Designing a minibinder for a LytTR family domain

This site on a LytTR family DNA-binding domain-containing protein from Actinomycetes posed a mixed chemical problem. Nonpolar side chains lay among acids and bases, so a binder had to cover greasy surface while accommodating charges of both signs.

Target sequence: PEEQPRRVVGVRENRMVLLRLPEVLFAESDGNDVWLSTDQGRLRAASPGLDKLDHELTHAGFLRVHRQYVVNLNRIREVERREKGELILVMDDHENTMVPVSRRNARAVRLALGI

Starting binder, a helical chain of 67 residues: METAIERFARTLRELAAIADSLPDSEDARRALRLIDRGLEDLGDDDGAAYRYVTIHNATRLIRRAAQ

This is the structural model for those sequences.
């Protein structure tokens, strides 16, 4: 039998929403909560922290790109190069959401994307 | 003379004032949380890309909230 894909759990009101990984564009910390941007909209993550979520998603095509952001590499539409080698990611959602890449994470991001 | 980080903080405070002036909405609340994170992390050396994206995203959310 085929191995079940890993799910990410979001919370909306009093319900847990089980998300397939391809539905998730990125996770974002606002300092208090972790938020998931997904094809089903924006949801608070069940995970208590971005570090834990990053660890859980390490082998599933996600990458920590900034202290506040973990992104799905398969949902990046464009990469914008900025001065001094900085990068901005443009996600493939309807809003073309921008995600910054920290200097500390830039090398890993370039390596993962082949750029 | 105002540094890039001081200008960033001033711009965030201006955006927060605008967001606070708007009726309560998910977009306005999201913009304020994004602004608060930017202000909490001023001492971090996250670089110009982070500052640009933060202003861009907060502004977009405020514009949506004002519609």
């Amino acid at each position: 039998p085929e191995e079940q894909p890993r799910r990410v759990v979001g919370v909306r009101e009093n319900r847990m929403v089980l998300l397939r990984l391809p539905e998730v564009l990125f996770a974002e910390s606002d300092g208090n909560d972790v938020w998931l941007s997904t094809d089903q909209g924006r949801l608070r993550a069940a995970s208590p922290g971005l570090d834990k979520l990053d660890h859980e998603l390490t082998h599933a095509g996600f990458l920590r790109v900034h202290r506040q952001y973990v992104v799905n590499l398969n949902r990046i539409r464009e990469v914008e190069r900025r001065e001094k080698g900085e990068l901005i990611l443009v996600m493939d959602d309807h809003e073309n959401t921008m995600v910054p890449v920290s200097r500390r994470n830039a090398r890993a991001v370039r390596l993962a994307l082949g750029i | 003379m105002e540094t890039a980080i001081e200008r960033f903080a001033r711009t965030l405070r201006e955006l927060a004032a605008i967001a606070d002036s708007l009726p309560d909405s998910e977009d306005a609340r999201r913009a304020l949380r994004l602004i608060d994170r930017g202000l909490e992390d001023l001492g971090d050396d996250d670089g110009a890309a982070y500052r640009y994206v933060t202003i861009h995203n907060a502004t977009r959310l405020i514009r949506r909230a004002a519609q």

Every structure and binding outcome here was computed, and none was measured. Each candidate was made from the best binder so far, called the parent.

1. The first candidate put proline in place of Asp44, leucine in place of Ala49 and phenylalanine in place of Tyr50. On the target, the aspartate had paired with Arg67, the alanine had touched Glu86 and Ile88, and the tyrosine had touched His66 and Pro100. Predicted affinity fell far below the parent's. No reliable binding arrangement emerged, leaving the cause unclear.

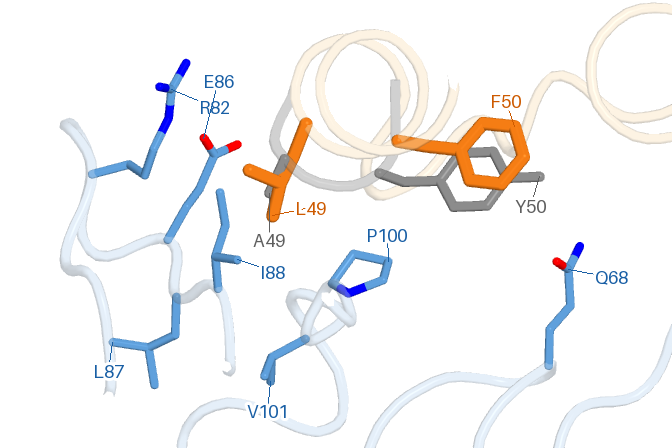
Leucine in place of Ala49 and phenylalanine in place of Tyr50, with old side chains gray, new ones orange and target residues, including Glu86, Ile88 and Pro100, blue. Only one of the repeated predictions is pictured each time, with dashes for its possible hydrogen bonds; the text counts only contacts that most of the models share.

2. Glutamate went in place of Arg13, asparagine in place of Glu40 and serine in place of Gly43, all positions without lasting target contact. Affinity was predicted to increase, and this became the parent. The new residues made no lasting contact either. Binder Arg37 gained a hydrogen bond to target Tyr69, while binder Asp44 lost its salt bridge, suggesting an indirect effect.

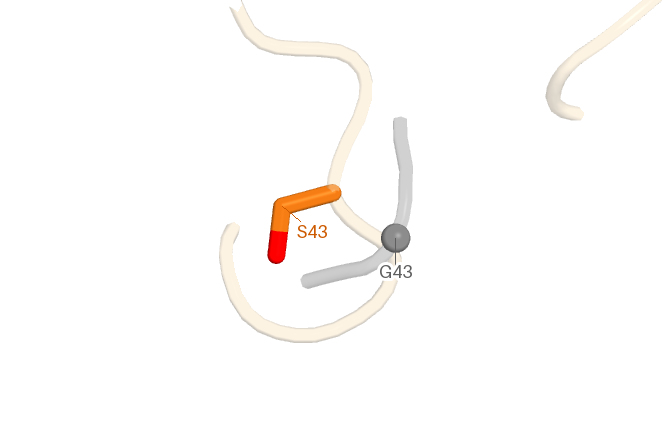
Serine in place of Gly43, with no target residue near enough to draw.

3. Proline went in place of Ala49, a third-helix residue whose backbone hydrogen-bonded to target Glu86. The target was expected to be held more weakly. Proline still rested against the target, but the backbone bonds from binder positions 48 and 49 disappeared, probably because proline has no amide hydrogen to donate and constrains its neighbor.

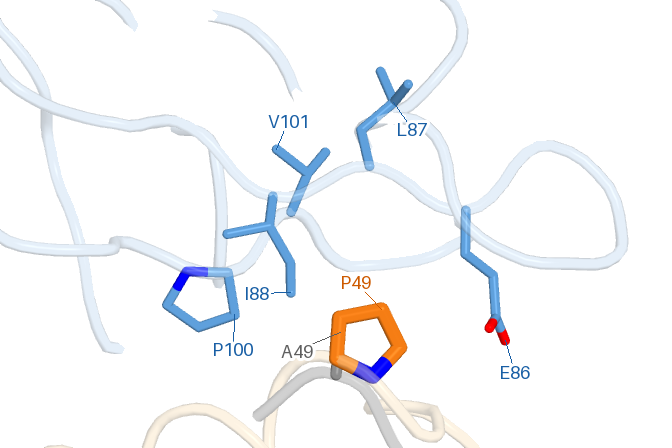
Proline in place of Ala49, near target Glu86, Ile88 and Pro100.

4. Glutamate went in place of Ala48, which bonded to target Glu86 through its backbone. This candidate was predicted to bind more avidly and became the parent. The backbone bond survived, and a new salt bridge to target Arg82 apparently outweighed repulsion from Glu86.

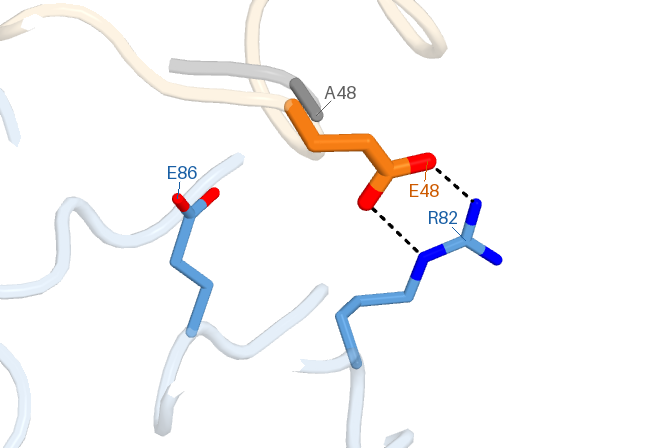
Glutamate in place of Ala48, beside target Arg82 and Glu86.

5. Next came glutamate in place of Asp46, threonine in place of Tyr50 and aspartate in place of Tyr52. The old loop aspartate had engaged target His66 and Arg67; the tyrosines had covered target His66, Tyr69 and Pro100, and Arg82, Ile88 and Met98, respectively. Computed affinity decreased sharply. Binder Glu46 lacked the Arg67 bridge, and Asp52 replaced Glu48 as the partner of target Arg82. Reduced nonpolar coverage may also have contributed.

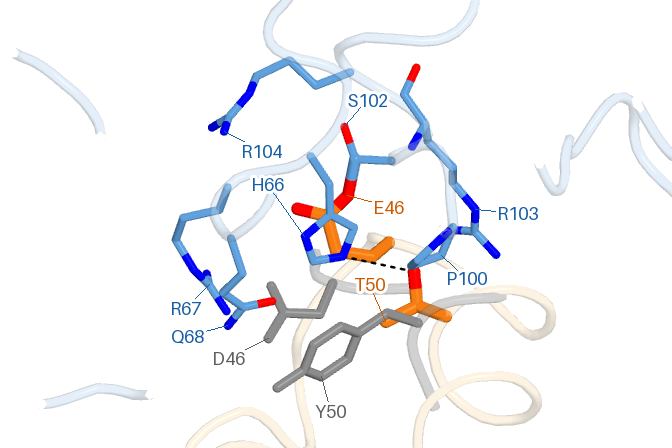
Glutamate in place of Asp46 and threonine in place of Tyr50, near target His66, Arg67 and Pro100.

6. Glutamate went in place of both Asp41 and Asp46, the partners of target Arg67, and proline in place of Tyr50, which lay against target His66, Tyr69 and Pro100. Affinity was expected to drop steeply. No dependable complex was obtained, so contacts offered no explanation, although proline may have disturbed the third helix.

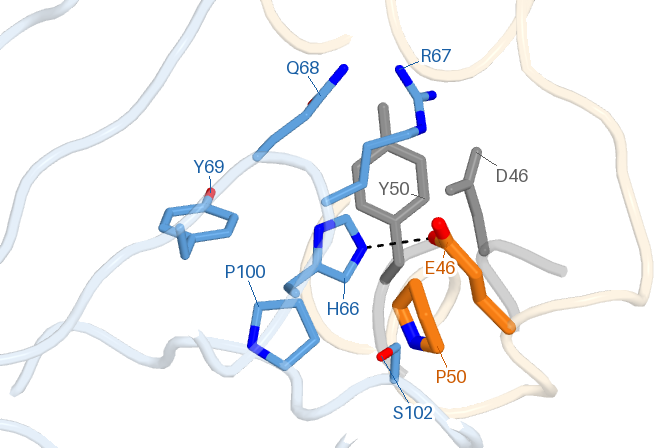
Glutamate in place of Asp46 and proline in place of Tyr50, near target His66, Arg67 and Tyr69.

7. This candidate had valine in place of Arg37, serine in place of Gly47 and glutamate in place of Tyr52. From the second helix, the arginine had reached target Glu28, Ser29, Asp30, Gln68 and Tyr69; the glycine had grazed target Glu86, and the tyrosine had covered Arg82, Ile88 and Met98. The modelled hold was far weaker. Valine touched only target Asp30, while binder Glu52 took over Glu48's salt bridge. Losing arginine's polar network was a plausible cause.

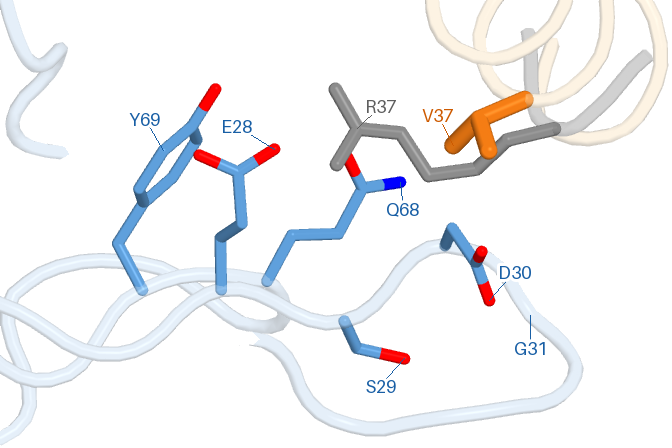
Valine in place of Arg37, near target Glu28, Asp30 and Tyr69.

8. Glutamate went in place of Leu34, which grazed target Glu28, lysine in place of Glu48 and tryptophan in place of Tyr52, both of which touched target Arg82. The candidate was predicted to bind much less avidly. Lysine paired with target Glu83 and tryptophan covered Ile88 and Met98, but neither engaged Arg82. That loss and repulsion between binder Glu34 and target Glu28 may both have mattered.

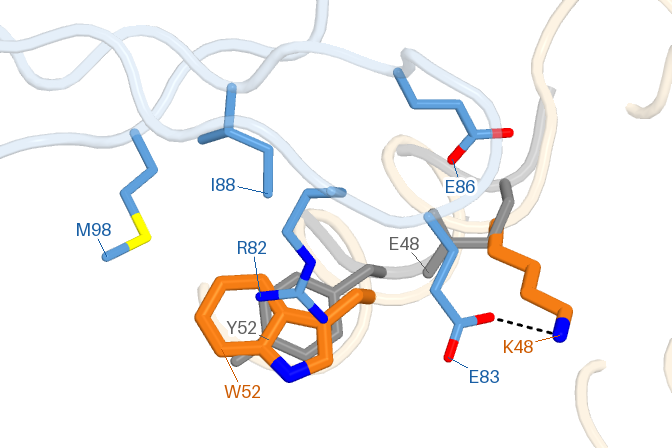
Tryptophan in place of Tyr52 and lysine in place of Glu48, near target Arg82, Glu83 and Ile88.

9. Glutamate went in place of Ala4, arginine in place of Leu32 and glutamine in place of Asn57. Only the asparagine had brushed the target, at Met98. Predicted affinity increased, making this the parent. None of the new residues made lasting contact, but binder Arg33 settled against target Trp35 and binder Arg37 against target Tyr69, perhaps reflecting a better-seated second helix.

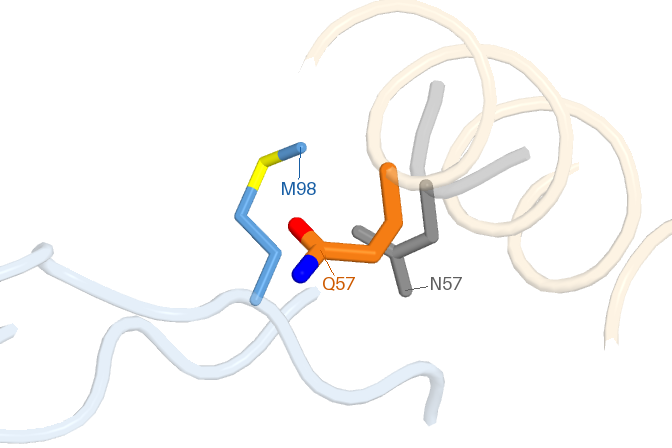
Glutamine in place of Asn57, beside target Met98.

10. Glutamine went in place of both Arg37 and Glu48, and tryptophan in place of Arg64. These had formed salt bridges with target Glu28, Arg82 and Glu95, respectively. Affinity was predicted to decrease greatly. The glutamines made hydrogen bonds and tryptophan leaned on target Glu95, but neutral contacts apparently could not replace the charge pairs.

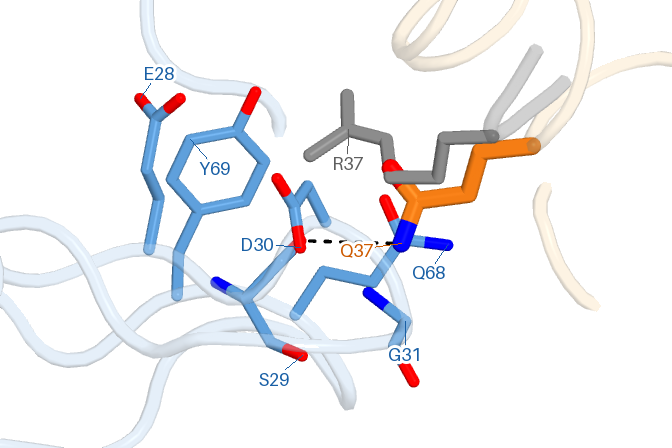
Glutamine in place of Arg37, near target Glu28, Ser29 and Asp30.

11. Serine went in place of Thr11, which lacked lasting contact, alanine in place of Glu48, the partner of target Arg82, and glutamate in place of Tyr52, which covered target Arg82, Ile88 and Met98. The target was expected to be held about equally tightly, and the parent stayed. Binder Glu52 paired with Arg82 and touched Ile88, suggesting that the acid could work from either position.

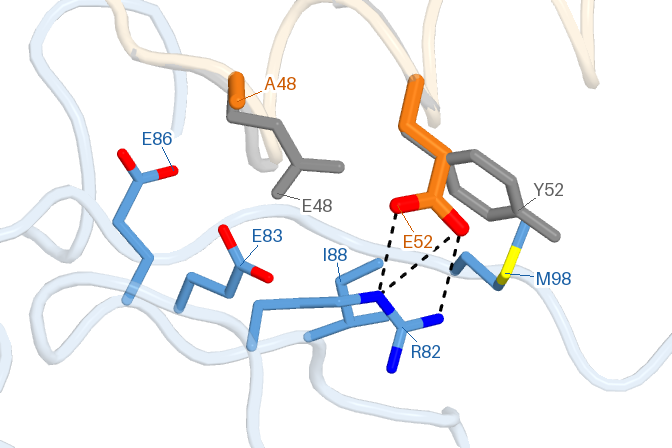
Glutamate in place of Tyr52 and alanine in place of Glu48, near target Arg82, Glu86 and Ile88.

12. Next came phenylalanine in place of Arg30, which lay against target Arg42, glutamate in place of Asp46 and leucine in place of Tyr50, both of which touched target His66. This candidate was predicted to bind about as avidly as the parent, which was retained. Phenylalanine met target Glu28, Trp35 and Arg42, glutamate preserved the loop's contacts, and leucine covered target His66 and Pro100 but not Tyr69. Gains and losses may have balanced.

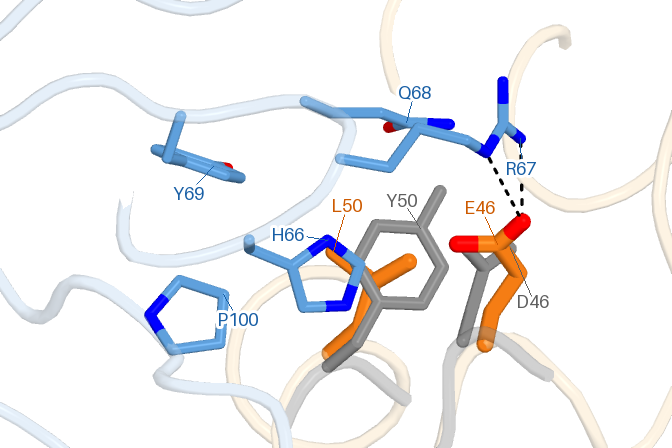
Leucine in place of Tyr50 and glutamate in place of Asp46, near target His66, Arg67 and Pro100.

13. Histidine went in place of Tyr50, asparagine in place of Tyr52 and aspartate in place of His56. Together the old residues had covered a patch including target Ile88, Met98 and Pro100. Computed affinity fell far below the parent's. The binder shifted and its positions 52 and 56 lost steady contact, probably because short polar side chains suited this greasy patch poorly.

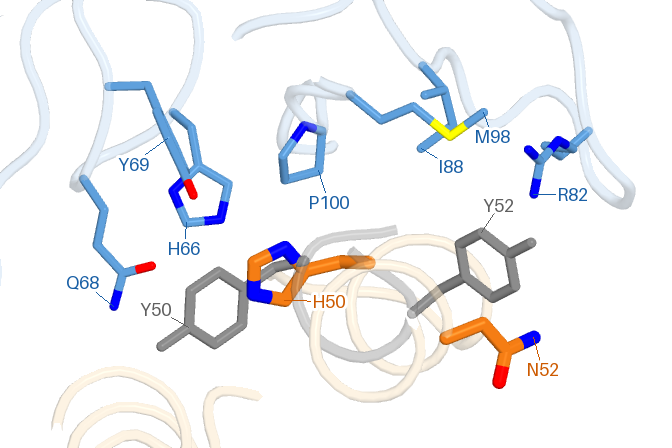
Histidine in place of Tyr50 and asparagine in place of Tyr52, near target His66, Ile88 and Met98.

14. Tyrosine went in place of Arg33, which rested on target Trp35, glutamine in place of Arg37, the partner of target Glu28, and serine in place of Tyr52, which covered target Ile88 and Met98. Affinity was expected to decrease. The new tyrosine met target Asp30, while glutamine and serine scarcely reached the target, suggesting that their lost contacts were costly.

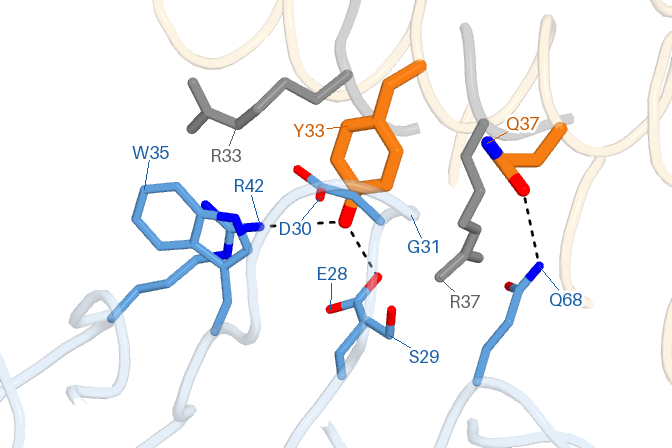
Glutamine in place of Arg37 and tyrosine in place of Arg33, near target Glu28, Asp30 and Trp35.

15. Valine went in place of Arg37, lysine in place of Tyr50 and tyrosine in place of Arg60. Their target contacts had included Glu28, His66 and Glu95, respectively. The modelled hold was weaker. Lysine preserved the packing and bonded to target Gln68, and tyrosine still engaged Glu95. Valine only grazed target Asp30, making it the likeliest cause, though it was not tested alone.

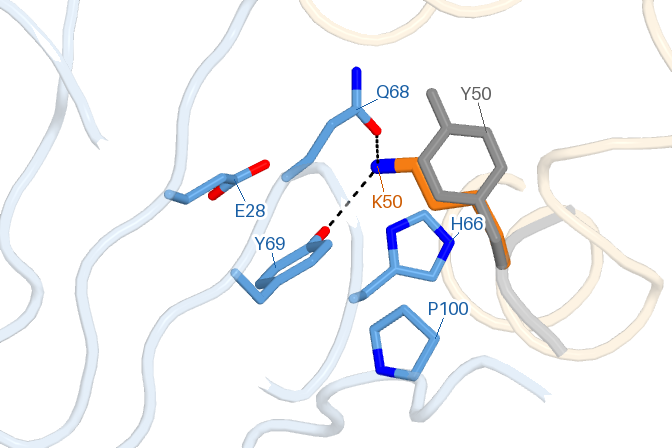
Lysine in place of Tyr50, near target His66, Gln68, Tyr69 and Pro100.

16. Leucine alone went in place of Ala49, which nestled against target Glu86, Ile88 and Pro100. The candidate was predicted to bind far less avidly. Leucine additionally touched target Arg82, but binder positions 48 and 49 lost their backbone bonds and Glu48 its salt bridge. The extra bulk probably pushed the start of the helix away.

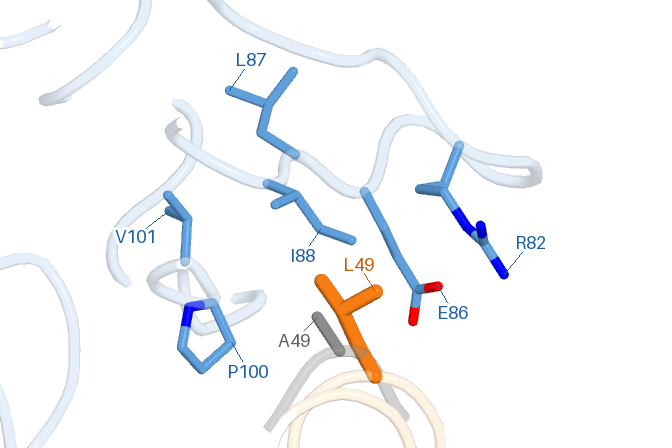
Leucine in place of Ala49, near target Arg82, Glu86 and Ile88.

Candidate 9 was the best overall, combining its own changes with those of candidates 2 and 4. It had a confidently modelled interface and was predicted to bind far better than the starting design.

Final sequence: METEIERFARTLEELAAIADSLPDSEDARRARRLIDRGLNDLSDDDGEAYRYVTIHQATRLIRRAAQ

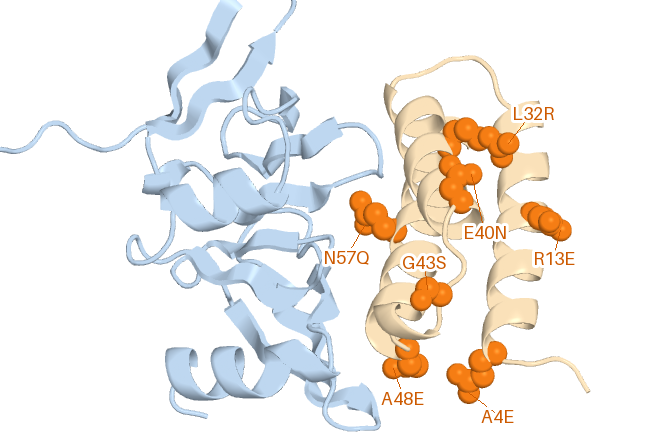
The final complex, with the target pale blue, the binder pale orange and side chains that differ from the start as orange spheres.

The predictions favored a nonpolar center bordered by matched charges. On the binder's third helix, Tyr50, Tyr52, Val53 and His56 covered the patch around target Ile88, Met98 and Pro100. Leucine at 50 and glutamate at 52 were each tolerated in one combination, but replacing both tyrosines with smaller polar residues went with large predicted losses. Position 49 favored alanine, small and able to donate a backbone hydrogen bond, over proline or leucine.

Around that center, the predictions favored binder Arg37 for target Glu28 and its neighbors, binder acids at 41 and 46 for target Arg67, and binder Glu48 for target Arg82, the only gain isolated to a single change. Binder Arg60 and Arg64 met target Glu95, though neither was varied alone. The predictions argued against replacing Arg37, crowding position 49 or leaving target Arg82 without an acidic partner.